# Shaping a nanobody against a putative pterin-4-alpha-carbinolamine dehydratase

A tryptophan on a helix is the landmark of this site on a putative pterin-4-alpha-carbinolamine dehydratase. The site also includes a helical methionine, several glutamates and the start of the target chain.

Target sequence: MLPREPFKNIEEIKEELRSKGLRGWRITRGKVRSIVKRYRFKDFVEAVNFIERVKDIAEEMEHHPDICIFNYNNVKVSLTTHDAGGITQWDIELALRIEELYRSIKTSPKP

Starting nanobody: DVQLVESGGGLVQPGGSLRLSCAASESISGWYLMAWYRQGPGEQRELVAVIFRGGDPIYADSVKGRFTISRDNAKNMVYLLMSNLRPEDTAVYYCNRNKNSPWGQGTQVTVSS

This is the structural model for those sequences.
């Protein structure tokens, strides 16, 4: 079986986030931990477009986040591996791809 | 559609080694992951190893320490180096980027005395 073992503790998760350069991600409290980040966009259209592109990444990786949009231009991304009961290497990789996407959006020329 | 061609399988004795190759019909440098799967007789296809775009691998417990997945973007190839092979490694091996993409014909690995 391919390992889906969660990180053992919060310190391992913190070190992984740090070593991968995943700044601004918060580790949730509770029995099943997640990593979360809140993104803010100019408007609802930009927020929805971001979610659409996250969908494409998630489908290719066959690993999906929890995503919500709120206050019209904010997107909250929450990552955990539900059937493993915690945060796994799959969540870290998805976070990396989402960060990559966000940086590309923020550095792209605007009409 | 992406086409994947697996090669490098064969008949080996227990303890032997093989290197499997996967040739892709398009550039793999942008793919978020590549994986090797295997399917033994009467079994479901199972993930064996994954390599992420950044080079980090994940292995099934049954092959950890014996198999190494790698990718060569310049040659458009993905590899699976198998060492210390066991009879239970006998299977048809497939590479793919995810289970929803078209499958190749695979390459047969048989480990027997």
């Amino acid at each position: 079986m391919l390992p889906r073992e969660p990180f053992k503790n919060i310190e391992e998760i913190k070190e992984e986030l740090r070593s991968k350069g995943l700044r601004g991600w918060r580790i949730t409290r509770g029995k099943v931990r997640s990593i979360v980040k809140r993104y803010r966009f100019k408007d609802f259209v930009e927020a929805v477009n971001f979610i659409e592109r996250v969908k494409d990444i998630a489908e290719e990786m066959e690993h999906h986040p929890d995503i919500c949009i709120f206050n019209y231009n904010n997107v909250k991304v929450s990552l955990t591996t539900h059937d493993a009961g915690g945060i796994t290497q799959w969540d870290i990789e998805l976070a990396l791809r989402i960060e990559e996407l966000y940086r590309s959006i923020k550095t792209s020329p605007k009409p | 559609d992406v086409q994947l061609v697996e090669s490098g399988g064969g008949l080996v004795q227990p303890g032997g080694s093989l290197r499997l190759s996967c040739a892709a019909s398009e550039s793999i440098s942008g793919w978020y992951l590549m994986a090797w799967y295997r399917q033994g007789p009467g079994e479901q296809r199972e993930l064996v190893a994954v390599i992420f775009r950044g080079g980090d691998p994940i292995y099934a417990d049954s092959v950890k320490g014996r198999f190494t997945i790698s990718r060569d973007n310049a040659k458009n190839m993905v590899y699976l180096l198998m060492s210390n092979l066991r009879p239970e490694d006998t299977a048809v091996y497939y590479c793919n980027r995810n289970k929803n993409s078209p499958w190749g014909q695979g390459t047969q690995v048989t480990v027997s005395s």

All structures and outcomes here are computed rather than measured, with each effect judged by comparing predicted interfaces. Each candidate is made from, and compared with, the parent sequence, meaning the best design so far. Numbering runs sequentially along each chain, and residues belong to the nanobody unless identified as the target's.

## Isoleucine in place of Pro57, asparagine in place of Tyr59

In CDR2, Pro57 grazes target Gln89, and Tyr59 grazes target Leu2 and Pro3. What happens when both change?

Predicted affinity falls sharply, and the model finds no convincing placement. Such faint contacts do not explain the loss, though either residue may support the loop's shape.

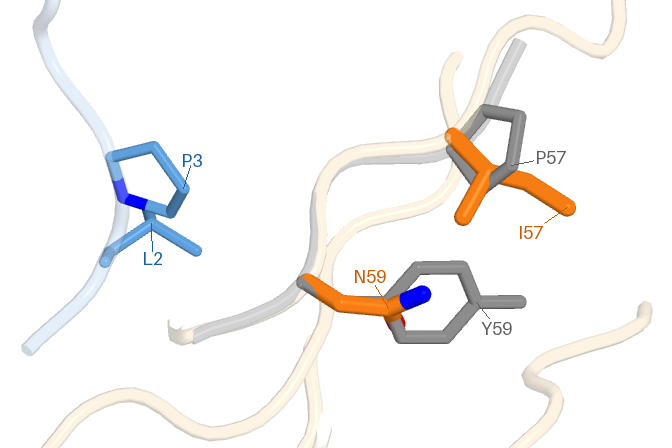
Ile57 and Asn59 are overlaid on the parent's pose with target Leu2 and Pro3, with old side chains gray, new ones orange and target residues blue. The close-ups each come from a single predicted structure, whose polar contacts are dashed; the text counts only contacts that most of the models share.

## Aspartate in place of Asn100

Asn100 in CDR3 lightly brushes target Glu62. How does its acidic counterpart fare?

The candidate badly underperforms in silico and has no reliable pose. A negative charge beside the target's glutamates is probably repelled.

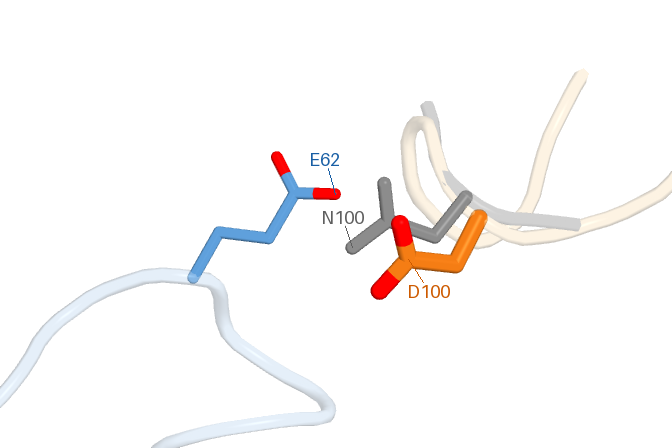
Asp100 is overlaid on the parent's pose with target Glu62.

## Tyrosine in place of Pro57, alanine in place of Arg97

Pro57 skims target Gln89, while the nanobody's Arg97, in CDR3, forms a salt bridge with target Glu60. What follows from replacing them?

A large predicted loss follows, leaving the placement uncertain. Removing the salt bridge is a plausible cause, but the proline substitution could also be responsible.

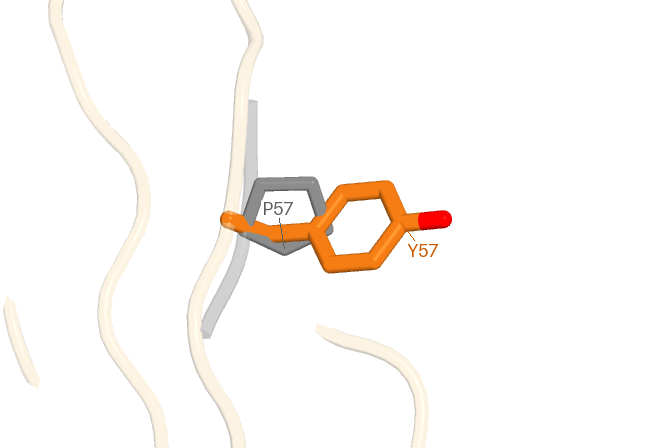
Tyr57 is overlaid on the parent's pose, with no target residue near enough to draw.

## Serine in place of Gly54, threonine in place of Asp56

In CDR2, Gly54 has no steady partner, and Asp56 forms a salt bridge with target Lys20 while lying near the like-charged target Glu93. What do two hydroxyl side chains do here?

Predicted affinity rises, and this candidate becomes the parent sequence. Both new residues hydrogen-bond to target Glu93, and Thr56 rests against target Gln89. Elsewhere, Phe52 reaches target Met61 and Lys64 pairs with target Glu5. Trading repulsion for hydrogen bonds probably outweighs the lost bridge, though neither substitution is tested alone.

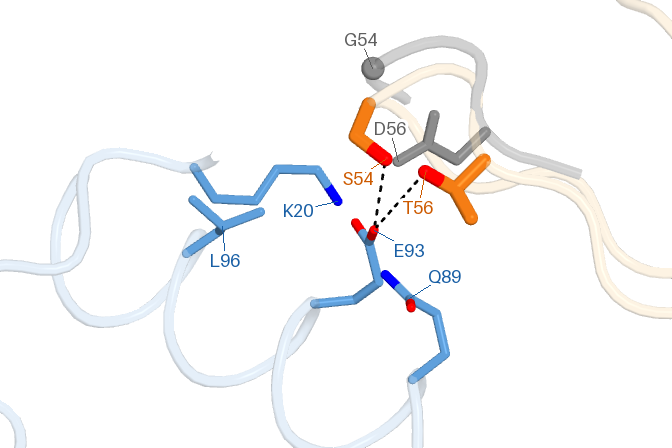
Ser54 and Thr56 appear with target Lys20, Gln89, Glu93 and Leu96.

## Serine in place of Thr56, phenylalanine in place of Ile58

Thr56 contacts target Gln89 and Glu93, and its CDR2 neighbor Ile58 nestles against target Leu2, Gln89 and Trp90. What if one shrinks and the other grows?

By the model, the candidate is far less likely to bind, and no dependable pose emerges. The ring may crowd the space that isoleucine fills, or threonine's methyl group may be missed.

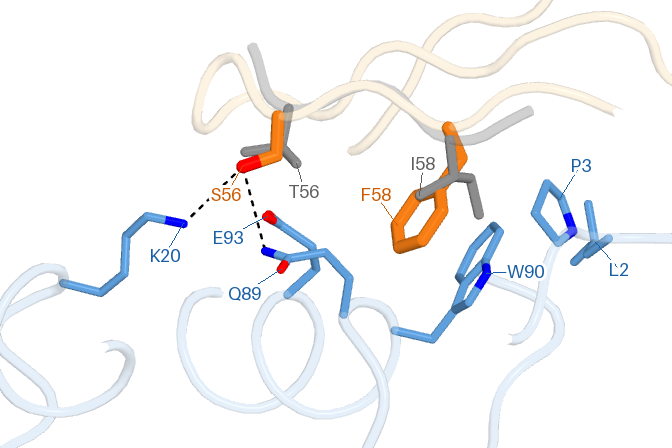
Ser56 and Phe58 appear with target Leu2, Pro3, Lys20, Gln89, Trp90 and Glu93.

## Tyrosine in place of Phe52

Phe52 in CDR2 lies against target Met61, Trp90 and Glu93. What difference does one added hydroxyl make?

It is predicted to diminish binding greatly, and the model cannot settle on a complex. The hydroxyl probably lacks room, or is buried without a suitable partner.

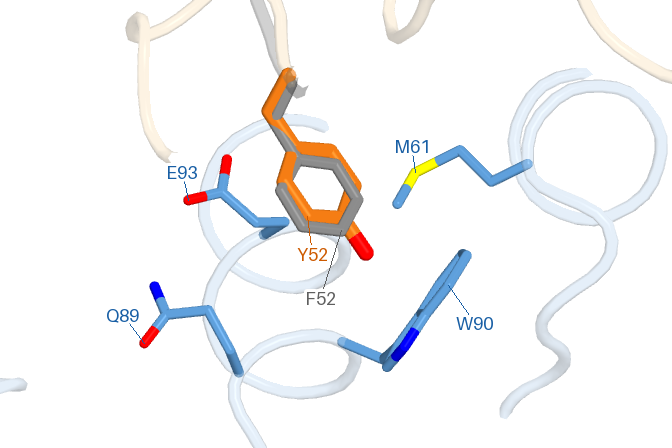
Tyr52 is overlaid on the parent's pose with target Met61, Gln89, Trp90 and Glu93.

## Methionine in place of Leu33, serine in place of Phe52

Leu33 in CDR1 shares target Met61 and Trp90 with Phe52, which also meets target Glu93. How does this pair of substitutions perform?

Predicted affinity drops steeply, with no trustworthy pose. Serine would leave much of the nonpolar patch uncovered, though methionine's share of the effect is unknown.

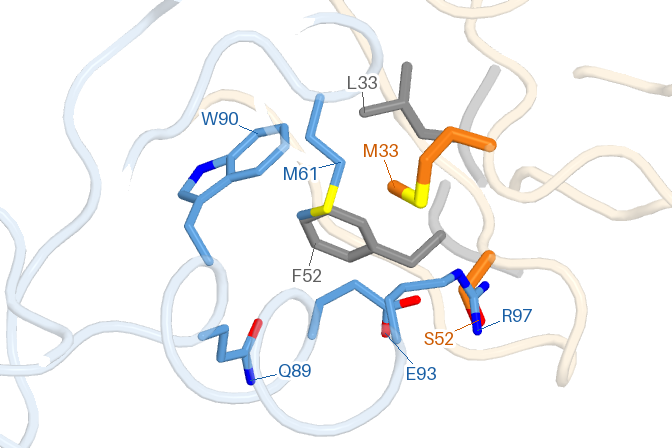
Met33 and Ser52 appear with target Met61, Gln89, Trp90, Glu93 and Arg97.

## Asparagine in place of Ser54, leucine in place of Tyr59

Ser54 hydrogen-bonds to target Glu93, and Tyr59 just reaches target Leu2 and Pro3. Which way does the prediction move?

The result is a large predicted loss and an unresolved interface. Asparagine may not reproduce serine's hydrogen bond, or position 59 may need a ring.

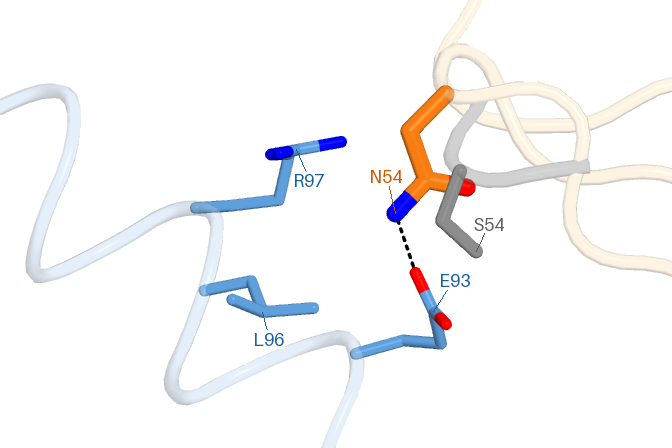
Asn54 appears with target Glu93, Leu96 and Arg97.

## Serine in place of Tyr32, valine in place of Phe52

Tyr32 in CDR1 covers target Ile57, Glu60, Met61 and Arg97, and Phe52 covers target Met61, Trp90 and Glu93. What comes of making both smaller?

The candidate underperforms heavily in silico and cannot be placed with confidence. Valine may be too short to stand in for the ring at 52, and serine's own effect cannot be separated out.

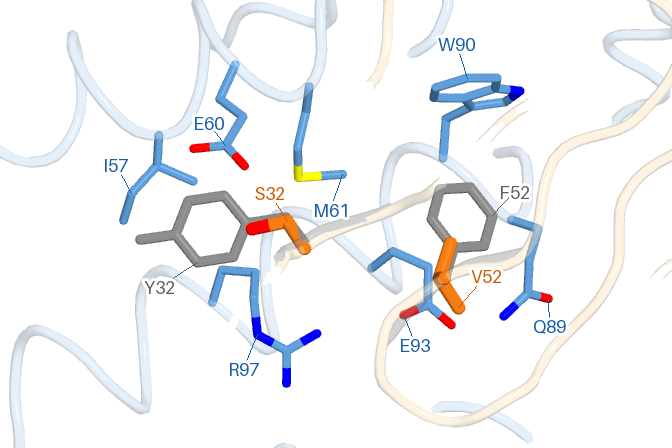
Ser32 and Val52 are overlaid on the parent's pose with target Ile57, Glu60, Met61, Gln89, Trp90, Glu93 and Arg97.

## Tyrosine in place of Trp31, valine in place of Phe52

Trp31 in CDR1 only grazes target Glu60. What if it changes along with Phe52, the partner of target Met61, Trp90 and Glu93?

Predicted affinity again plunges, without a credible pose. Valine is common to this candidate and the previous one, making it the likelier cause.

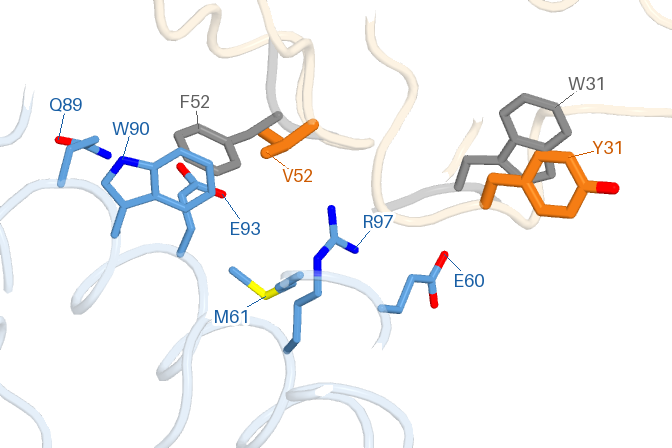
Tyr31 and Val52 appear with target Glu60, Met61, Gln89, Trp90, Glu93 and Arg97.

## Isoleucine in place of Phe52, phenylalanine in place of Tyr59

Phe52 presses on target Met61, Trp90 and Glu93, while Tyr59 brushes target Leu2 and Pro3. How do two nonpolar replacements fare?

Binding is much less likely, by the model, and no firm pose appears. Position 52 may need a flat ring as well as hydrophobicity, although this candidate alone cannot assign the loss.

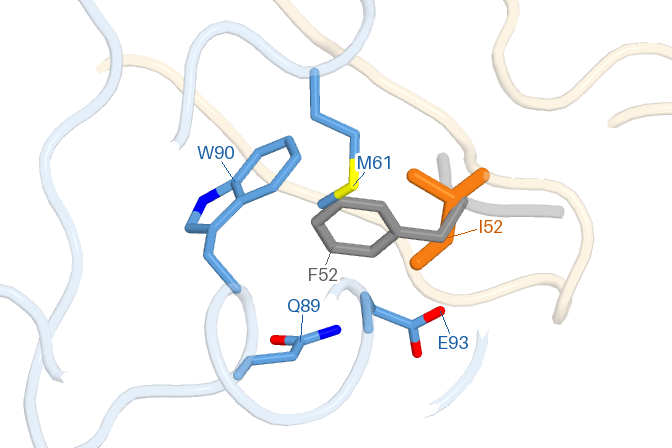
Ile52 appears with target Met61, Gln89, Trp90 and Glu93.

## Arginine in place of Phe52

Phe52 touches the target's acidic Glu93 as well as its Met61 and Trp90. What does a positive charge do here?

Arginine is predicted to diminish binding severely, and the placement becomes unreliable. Burying a charge against nonpolar residues probably costs more than any salt bridge could repay.

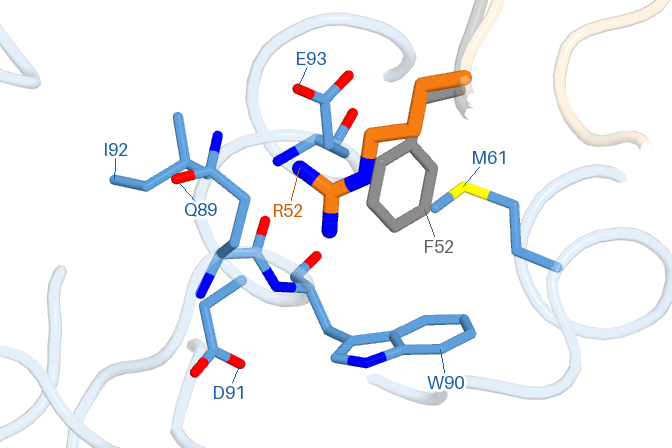
Arg52 is overlaid on the parent's pose with target Met61, Gln89, Trp90, Asp91, Ile92 and Glu93.

## Phenylalanine in place of Tyr59

Tyr59 makes glancing contact with target Leu2 and Pro3. What happens when only its hydroxyl is removed?

Predicted affinity holds about level, and the parent sequence stays. Phe59 makes the same faint contacts, so the hydroxyl seems dispensable. This points to Ile52 as the cause of the earlier paired loss.

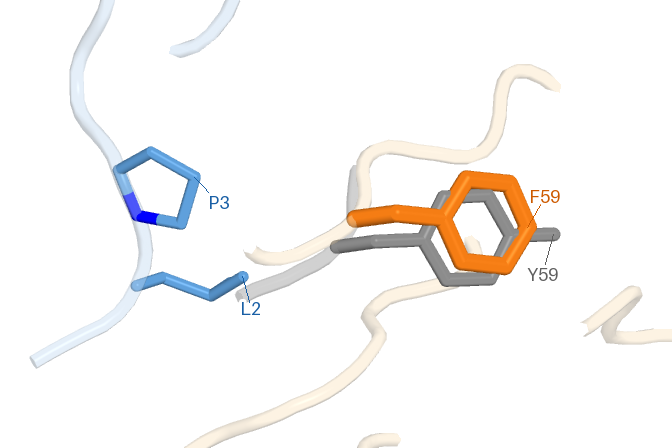
Phe59 appears with target Leu2 and Pro3.

## Methionine in place of Val50, asparagine in place of Ser54, isoleucine in place of Asn100

Val50 in CDR2 leans on target Trp90, Ser54 hydrogen-bonds to target Glu93, and Asn100 skims target Glu62. What is the combined effect?

The predicted loss is large, with no dependable complex to inspect. Asn54 now features in two losses, but crowding by methionine or a poor fit for isoleucine could also contribute.

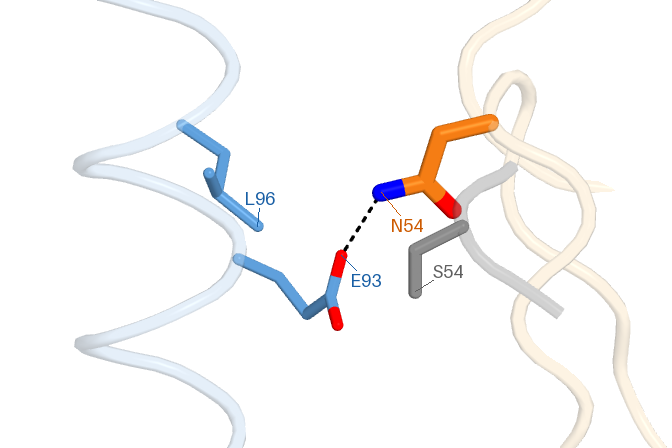
Asn54 appears with target Glu93 and Leu96.

## Proline in place of Tyr32, tyrosine in place of Asn100

Tyr32 spans target Ile57, Glu60, Met61 and Arg97, whereas Asn100 hardly meets target Glu62. How does changing both loops turn out?

The candidate outperforms the parent sequence in silico and replaces it. Pro32 keeps contact with target Glu60 and Met61, while Tyr100 lies against target Glu59 and hydrogen-bonds to it. Thr56 gains a hydrogen bond to target Lys20, but packing is lost between Leu33 and target Met61, and between Asn98 and target Glu62. Tyrosine's reach or proline's stiffness could explain the gain.

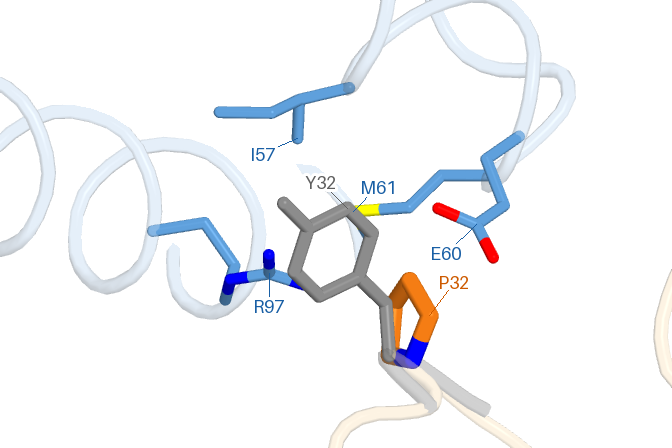
Pro32 appears with target Ile57, Glu60, Met61 and Arg97.

## Phenylalanine in place of Asn98

In this parent sequence, Asn98 of CDR3 only brushes target Glu60 and Glu62. What does an aromatic ring do there?

It is predicted to boost binding and is carried forward. Phe98 settles against target Met61, Glu62 and Trp90, probably burying more of the nonpolar patch. Val50 and Ile58 pick up target Leu2, and Thr56 hydrogen-bonds to target Glu93. In exchange, Phe52 leaves target Gln89, and Lys99 and Tyr100 lose their hydrogen bonds to target Glu62 and Glu59, respectively.

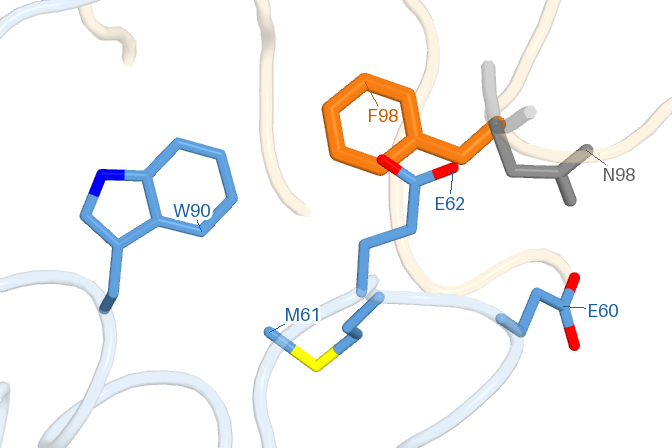
Phe98 appears with target Glu60, Met61, Glu62 and Trp90.

## Leucine in place of Ile58

Ile58 now sits against target Leu2, Pro3, Gln89 and Trp90. Does moving its branch point matter?

Predicted affinity is essentially unchanged, so the parent sequence keeps isoleucine. Leu58 retains only target Gln89 and Trp90, suggesting that these are the more important partners.

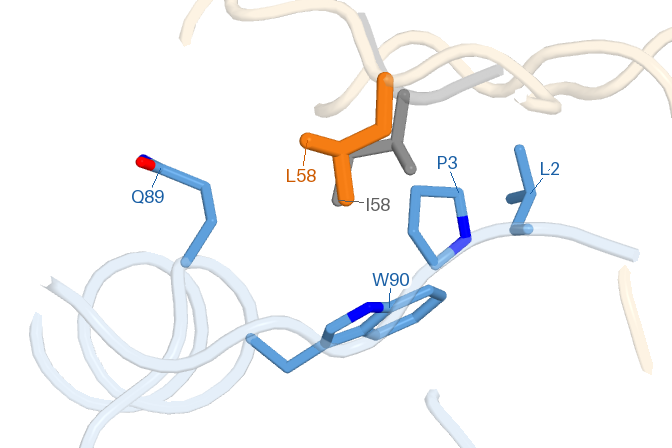
Leu58 appears with target Leu2, Pro3, Gln89 and Trp90.

## Serine in place of Pro32, leucine in place of Arg53, asparagine in place of Phe98

Pro32 touches target Glu60 and Met61, and Phe98 touches target Met61, Glu62 and Trp90. Arg53 in CDR2 forms a salt bridge with target Glu100 while lying against the like-charged target Arg97. What results from changing all three?

The candidate is more likely to bind, by the model, and all three substitutions are kept. Ser32 hydrogen-bonds to target Glu60 and Arg97 and contacts target Met61. Leu53 gives up the salt bridge but rests on target Arg97 without repulsion. Asn98 hydrogen-bonds to the backbone of target Glu60 and touches target Glu62. Leu33 regains target Met61, and Lys99 recovers its backbone hydrogen bond to target Glu62 while losing a salt bridge to target Glu59.

Added hydrogen bonds and reduced repulsion plausibly drive the gain, but nothing here shows that asparagine alone beats phenylalanine at 98.

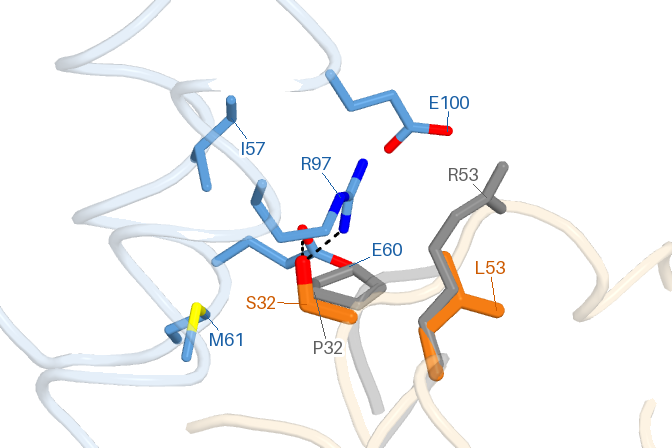
Ser32 and Leu53 appear with target Ile57, Glu60, Met61, Arg97 and Glu100.

## The resulting design

This last candidate is the best overall: DVQLVESGGGLVQPGGSLRLSCAASESISGWSLMAWYRQGPGEQRELVAVIFLSGTPIYADSVKGRFTISRDNAKNMVYLLMSNLRPEDTAVYYCNRNKYSPWGQGTQVTVSS

It differs from the start by Ser32, Leu53, Ser54, Thr56 and Tyr100. It far outperforms the starting nanobody in silico, and its interface is confidently predicted.

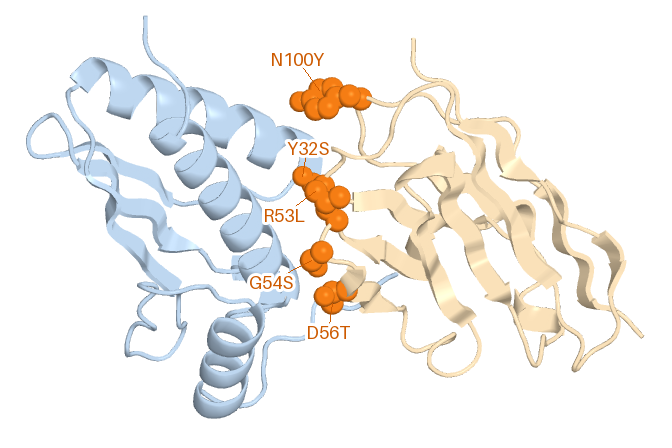
The whole final complex shows the target in pale blue and the nanobody in pale orange, with side chains that differ from the start as orange spheres.

## What this target wants from a binder

The predictions favor a nonpolar core of Leu33, Val50, Phe52 and Ile58 around target Trp90 and Met61. Phe52 looks especially demanding, since every candidate replacing it shows a large predicted loss. Position 58 accepts leucine, and position 59 accepts phenylalanine.

Around that core, they favor small hydroxyl side chains: Ser54 and Thr56 facing target Glu93, and Ser32 facing target Glu60 and Arg97. An uncharged Leu53 also appears to suit target Arg97. These preferences come from combined substitutions, so individual credit is uncertain.

Along the target's acidic Glu59, Glu60 and Glu62, the favored CDR3 offers a salt bridge from the nanobody's Arg97 and hydrogen bonds from Asn98, the Lys99 backbone and Tyr100. Phenylalanine at 98 is also favored in the Pro32 background.

The predictions argue against an acid at position 100 and, more tentatively, against other like charges facing each other. Candidates that replace Pro57, remove the ring at 59, or carry Asn54 or Phe58 all fare poorly in silico, though always alongside other substitutions.